A methionine on a helix sits in the middle of this binding site, with a strand running nearby. The target is a DUF2073 domain-containing protein from Euryarchaeota, and the binder is a nanobody. Every structure and outcome here is a computed prediction, and none comes from an experiment.

Target sequence: MMGMEGVQMHLISKEMLEKMPSMEKLRMILDNVKEGKIVVLETGLTPEEEAKLIEMTMLEIDHENFIGIEVESYPVRERGVFSKLFGKPKGRLTVIGPANRLKTLEKQADVIKALVQV

Starting nanobody: EVQLVESGGGLVQPGRSLTLSCAASGFTVRTANMGWYRQAPGKQRELVAAIIFGTPVYADSVKGRFTISRDNAKNSIYLQMNSLRPEDTALYYCAATLGNGSIRAYWGQGTQVTVSS

This is the structural model for those sequences.
């Protein structure tokens, strides 16, 4: 389409994320980001899933088509004894995109500002 | 600020050895995920070797010939390349990913390795 510029965003519901095995979820995320899309997860990744995503990213970087990813989520708030006792490693909205398209401009407890480059 | 500076490239004959160095600044290599990638003309950049969460990994084409290592005191990583072949000819890049919350690859400028008679 002449004159149309844009970046697809895929917003993935909490319900879908809860049903997906971790590797299937990570593969879906990375495949979409490698196609230049922004993926928004209603709930975040576990620390184990984040580590695996880092590994997968390093193995698949090729510079021309995929140079890495940016992952942005709200900072974890730790307040009170119960959060320490029960561990809450995920549950925050997370934005993932190609490193050459998604740039974090500002991140605060309740707002993330980012630039999406076409 | 993060910087990666590769060195040690050059022209070598097949069967010889070469050591590449990558000096890092702006972060500590001890806790970083780092690696060596290469790009031959007309080809995609590909992983050669990496240290990922402390464990070395290698591309199949270089296993047994190349060794990645880390020197925390010099804040550097190295690639020992033995038994070099013409197909190892490429621009070799050092790369790092640094942290939680933002998984961004930082790249060096590259160092040329040419394996030719």
């Amino acid at each position: 389409m002449m004159g149309m510029e844009g970046v697809q965003m895929h917003l993935i519901s909490k319900e879908m994320l809860e049903k997906m095995p971790s590797m299937e979820k990570l593969r879906m995320i990375l495949d979409n980001v490698k196609e230049g899309k922004i993926v928004v997860l209603e709930t975040g990744l576990t620390p184990e899933e984040e580590a695996k995503l880092i590994e997968m990213t390093m193995l698949e970087i090729d510079h021309e088509n995929f140079i890495g990813i940016e992952v942005e989520s709200y900072p974890v708030r730790e307040r009170g004894v119960f959060s320490k006792l029960f561990g809450k490693p995920k549950g925050r909205l997370t934005v993932i995109g190609p490193a050459n398209r998604l740039k974090t401009l500002e991140k605060q407890a309740d707002v993330i500002k980012a630039l999406v480059q076409v | 600020e993060v910087q990666l500076v590769e060195s040690g490239g050059g022209l070598v004959q097949p069967g010889r050895s070469l050591t590449l160095s990558c000096a890092a600044s702006g972060f500590t290599v001890r806790t970083a995920n780092m690696g060596w990638y290469r790009q031959a003309p007309g080809k995609q950049r590909e992983l050669v070797a990496a240290i990922i969460f402390g464990t070395p990994v290698y591309a199949d084409s270089v296993k047994g010939r190349f060794t990645i290592s880390r020197d925390n005191a010099k804040n550097s990583i190295y690639l020992q390349m033995n038994s070099l072949r013409p197909e190892d000819t490429a621009l070799y890049y050092c790369a790092a990913t640094l942290g939680n919350g933002s998984i961004r690859a930082y790249w060096g400028q590259g160092t040329q390795v040419t394996v030719s008679s």

Numbering runs sequentially along each chain and follows no antibody scheme. The methionine is target M58. The nanobody's CDR1 and CDR2 loops meet its helix, CDR3 reaches the strand around target I69, and framework residues face the loop at target I61 to H63. All mutations are in the binder, and each design is made from the running best and compared with it.

Binder G35, in CDR1, only grazes target M58. What does G35E do?

Prediction: The design ranks worse, and no reliable binding pose emerges. There are no new contacts to interpret, but a charged glutamate probably fits poorly so close to a nonpolar methionine.

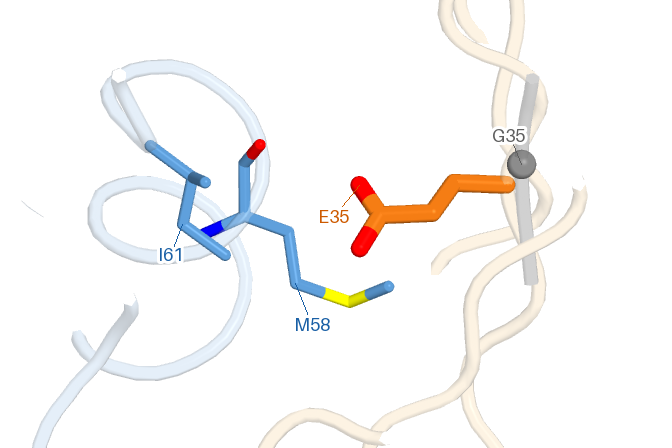
G35E near target M58 and I61, with the old side chain in gray, the new one in orange and target residues in blue. The close-ups each come from a single predicted structure, whose polar contacts are dashed; the text goes by what most predictions agree on, which may be fewer bonds.

Another glycine, G101 in CDR3, lightly brushes target V71 and K107. How does G101N fare?

Prediction: It ranks better and becomes the running best. N101 hydrogen-bonds to the backbone of target V71 through both its backbone and its side chain, and binder N100 now rests on target I54. The new bonds likely fasten CDR3 to the strand.

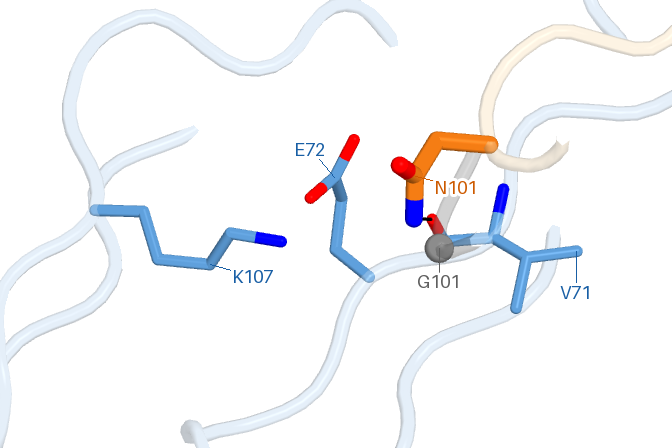
G101N beside target V71, E72 and K107.

In CDR3, I103 lies against target I54, T57 and I69, sharing a backbone hydrogen bond with I69. What follows from I103T?

Prediction: Threonine ranks worse. It adds a hydrogen bond to the I69 backbone but stops packing against that residue. Binder N101 gains packing with target V71, while N100 leaves I54. Nonpolar bulk seems to be worth more here than an extra polar bond.

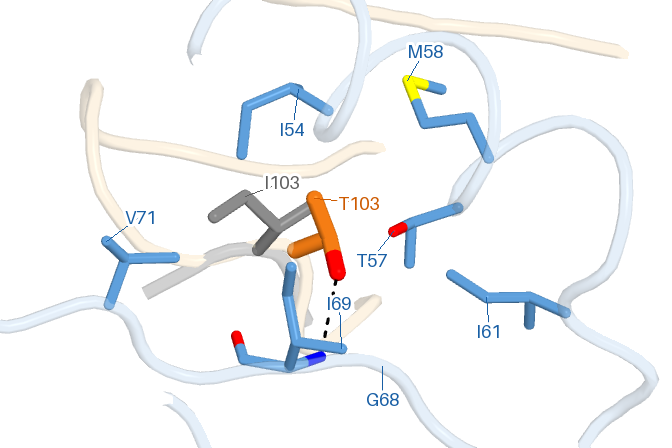
I103T among target I54, T57, I69 and V71.

Next door, binder R104 leans on target A99. Where does R104Y rank?

Prediction: It ranks about the same, so arginine stays. Tyrosine also rests on A99, suggesting that this contact needs no positive charge.

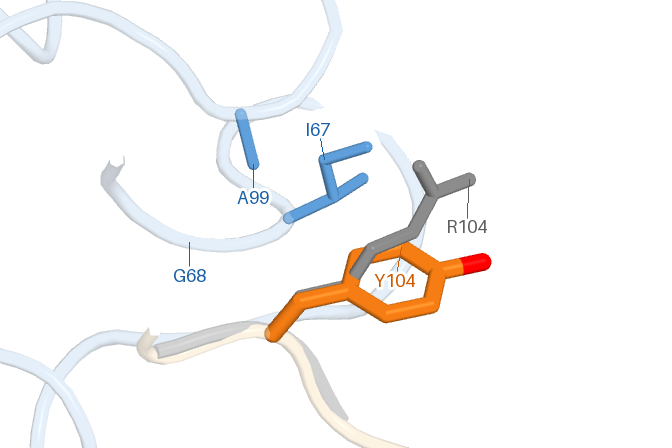
R104Y near target I67, G68 and A99.

What if R104I puts a branched nonpolar side chain where that arginine touches target A99?

Prediction: The ranking hardly moves, and the running best stands. I104 gives up A99 and only skims target I67, while framework Q44 picks up target D62. The A99 contact appears dispensable.

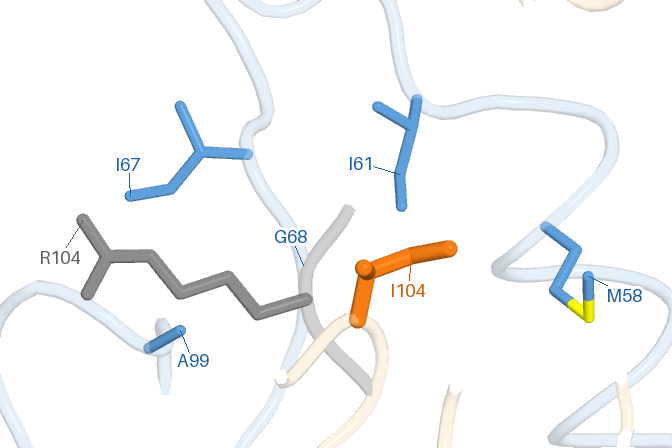
R104I with target I61, I67, G68 and A99.

Binder S102, in CDR3, hydrogen-bonds to target E70. How does S102Y compare?

Prediction: This design ranks worse. Tyrosine lies against E70 without the hydrogen bond, and binder N100 loses target I54. A small polar residue probably suits this part of the loop better than a large ring.

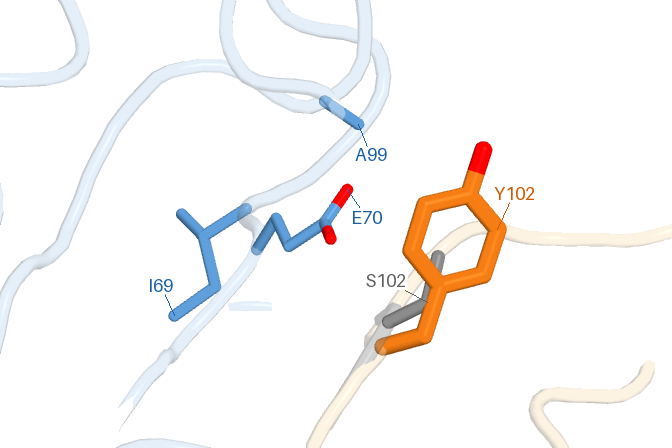
S102Y beside target I69, E70 and A99.

Near the start of CDR3, T97 makes only faint contact with target M58. What happens with T97I?

Prediction: Isoleucine ranks better, making G101N+T97I the running best. I97 packs against M58, and binder Q44 gains contact with target D62. Trading a hydroxyl for more hydrocarbon likely gives the methionine a better matched partner.

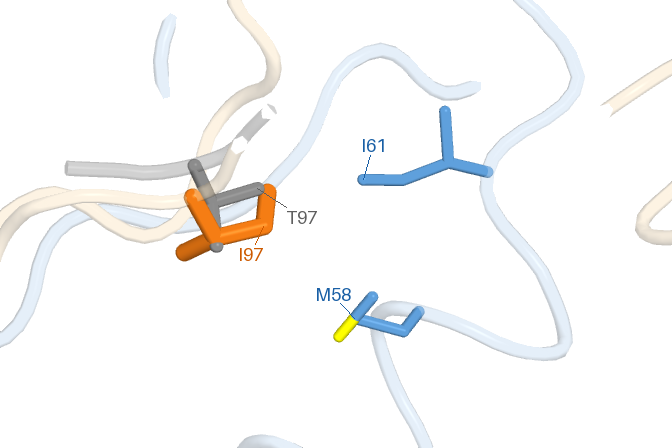
T97I next to target M58 and I61.

In CDR2, F53 covers A51 and I54 on the target helix. What is the effect of F53R?

Prediction: The two designs rank about level, and F53 is retained. Arginine keeps A51, perhaps through its hydrocarbon stem, and loses I54 at no evident cost.

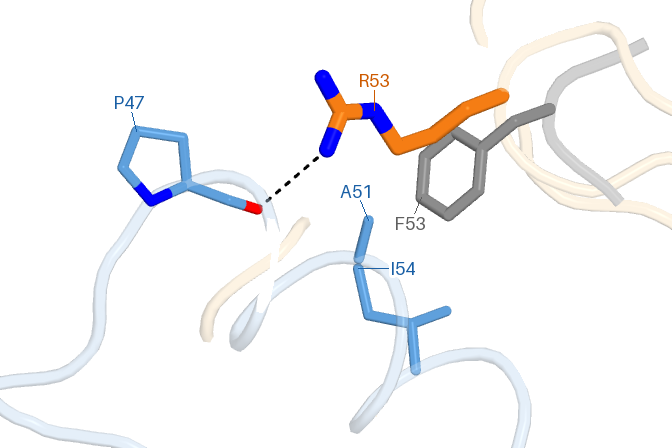
F53R near target P47, A51 and I54.

Binder I103 still touches target I54, T57 and I69. How does its isomer do, in I103L?

Prediction: Leucine ranks about the same and is not carried forward. It keeps that packing and the backbone bond to I69, although binder Q44 loses target D62. In this pose, similar nonpolar bulk seems sufficient.

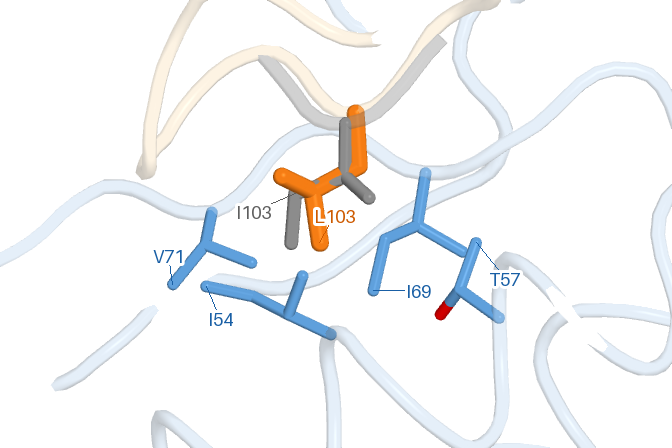
I103L among target I54, T57, I69 and V71.

And I103S, which puts serine where isoleucine meets target I54, T57 and I69?

Prediction: Serine ranks worse. It makes only glancing contacts and loses the backbone bond to I69. Binder N33 and R104 also lose packing with target M58 and I67, respectively, though R45 gains a hydrogen bond to target H63. As with threonine, a smaller polar side chain probably leaves the nonpolar patch underfilled.

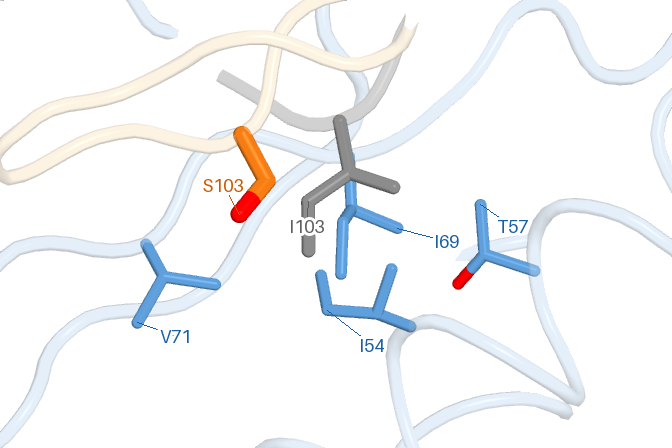
I103S among target I54, T57, I69 and V71.

Back in CDR2, the ring of F53 lies over target A51 and I54. Does F53I change the ranking?

Prediction: It ranks much the same, so phenylalanine remains. Like arginine, isoleucine holds on to A51 and lets go of I54, which suggests that the ring's extra reach contributes little.

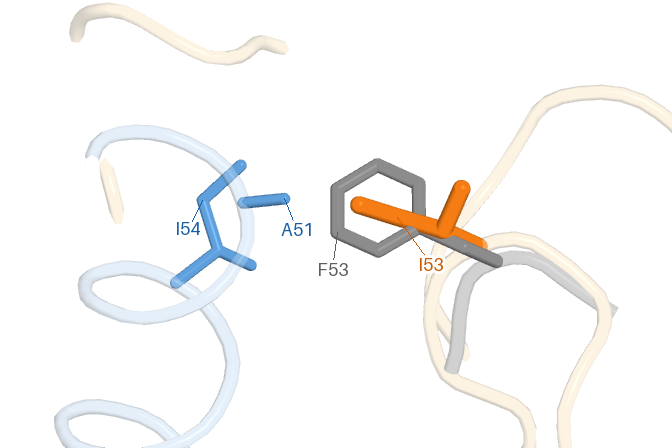
F53I near target A51 and I54.

Toward the end of CDR3, A105 is just within reach of target I61 and I67. What does A105T bring?

Prediction: The design ranks better, and the running best becomes G101N+T97I+A105T. The pose shifts. T105 sits against target G68 and hydrogen-bonds to the I69 backbone through both backbone and side chain. Binder N33, Y37 and Q44 gain packing with target I54, I61 and H63, respectively. Meanwhile, binder R45 loses its packing with target D62 and H63, and the N101 backbone gives up its bond to target V71. Threonine favors extended backbones and may stabilize a new alignment along the strand, though its own bonds cannot be separated from the wider rearrangement.

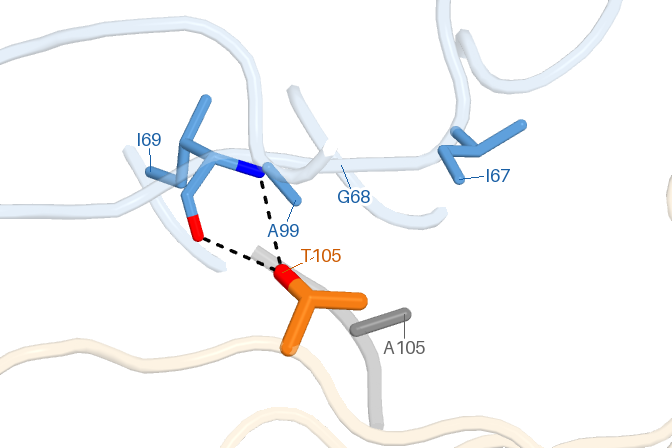
A105T beside target I67, G68, I69 and A99, with the old binder laid onto the new pose.

In the shifted pose, binder I97 nestles against target I54, T57 and M58. How does I97Y turn out?

Prediction: Tyrosine ranks far worse. It keeps T57 and M58 but loses I54. Binder S102 trades its hydrogen bonds to target E72 and K107 for packing against E72, and the N101 backbone gains a bond to target S73. The ring is probably too bulky for this spot and disturbs the rest of CDR3.

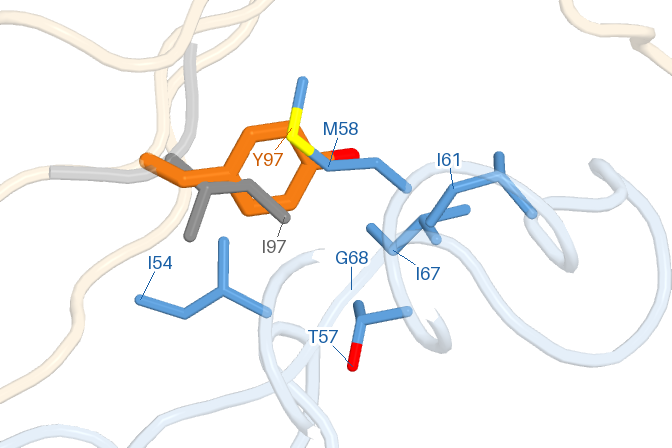
I97Y among target I54, T57, M58 and I61.

Binder R104 now lies along target E70 and forms a salt bridge with it. What comes of R104H?

Prediction: The rank is essentially unchanged, and arginine is kept. Histidine touches E70 and hydrogen-bonds to target E70 and E72, which may offset the missing salt bridge. Binder Q39 and R45 replace Q44 against target H63, and the N101 backbone switches its bond from target K107 to S73.

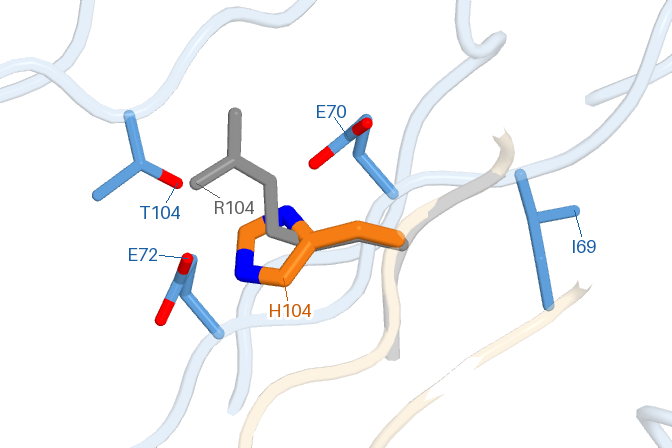
R104H near target I69, E70 and E72.

Binder I103 now contacts target E50, I54, I69 and V71, and its backbone bonds to that of V71. Where does I103L rank in this setting?

Prediction: This time leucine ranks worse. It keeps E50, I54 and V71 but loses both the I69 packing and the backbone bond. Isoleucine branches closer to the backbone, a shape that may matter more in this alignment than in the earlier one, where the swap is neutral.

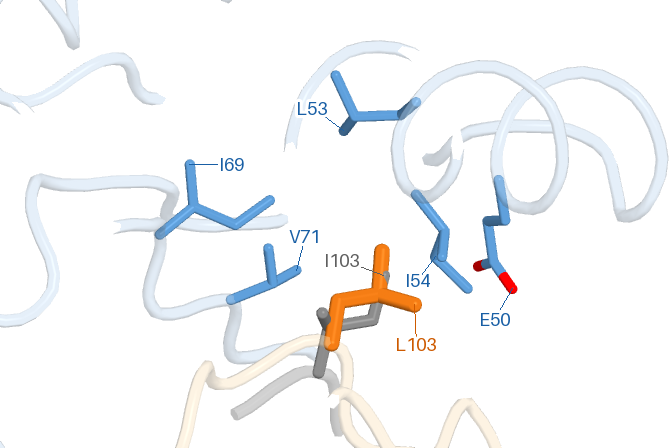
I103L among target E50, I54, I69 and V71.

What about R104K, which places a different positive side chain where arginine pairs with target E70?

Prediction: Lysine ranks on a par with arginine, which stays. It rests against E70 without a salt bridge, so that bridge seems to add little.

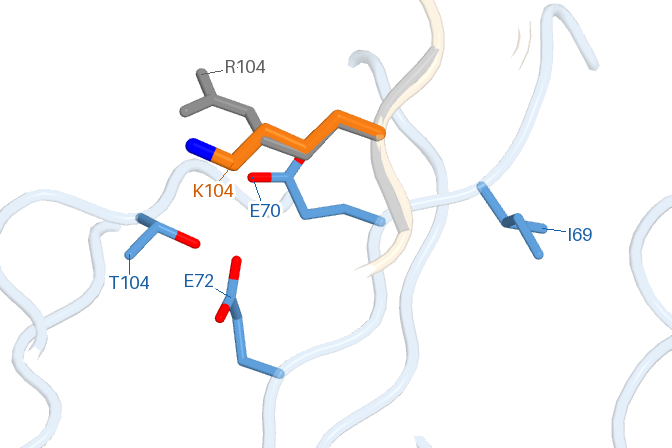
R104K near target I69, E70 and E72.

With binder I97 touching target I54, T57 and M58, what does I97T do by restoring the starting residue?

Prediction: The reversion ranks worse. Threonine still meets I54 and M58 but no longer packs against T57. Isoleucine comes out ahead in both poses, likely because it covers the helix face more fully.

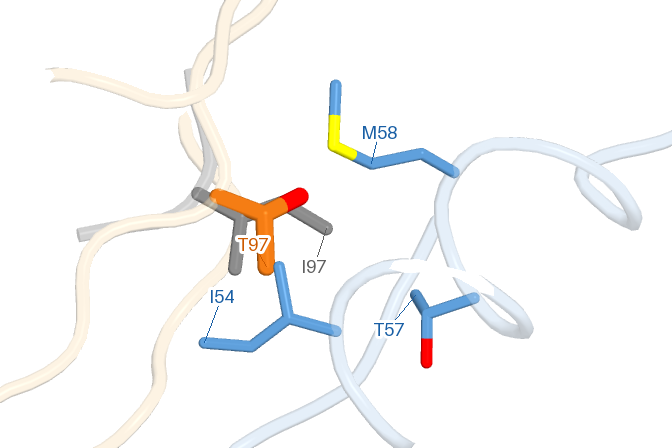
I97T next to target I54, T57 and M58.

The best design overall is T97I+G101N+A105T. It ranks far better than the starting nanobody, and its interface is predicted with moderate confidence.

Final nanobody: EVQLVESGGGLVQPGRSLTLSCAASGFTVRTANMGWYRQAPGKQRELVAAIIFGTPVYADSVKGRFTISRDNAKNSIYLQMNSLRPEDTALYYCAAILGNNSIRTYWGQGTQVTVSS

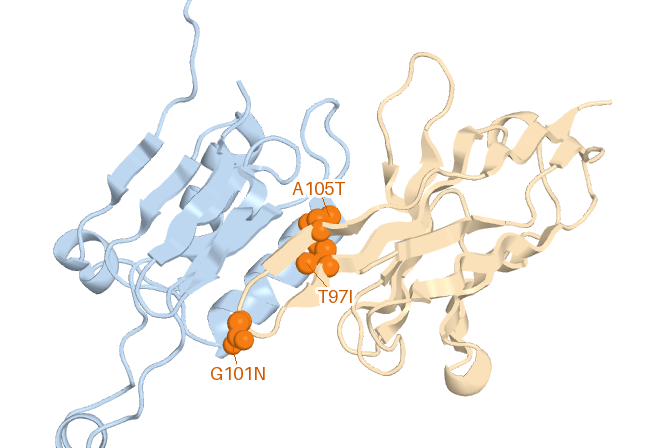
The whole final complex, with the target in pale blue, the binder in pale orange and the side chains of T97I+G101N+A105T as orange spheres.

Against this target, the predictions favor a CDR3 that covers the nonpolar helix face around target I54 and M58 while pairing with the strand backbone at target I69 and V71. Binder positions 97 and 103 carry the packing, and isoleucine suits both. Along the strand, the preferred binder residues are compact and polar: asparagine at 101, serine at 102 and threonine at 105. Binder N33, Y37, Q44, L47, I52 and W107 complete the modelled interface, though no design varies them. Positions 53 and 104 tolerate every substitution tried and gain from none.

The predictions argue against glutamate at binder position 35, tyrosine at 102 and especially at 97, and small polar side chains at 97 or 103. Even leucine at 103 ranks worse in the final pose, so a neutral swap is worth checking again whenever the pose moves.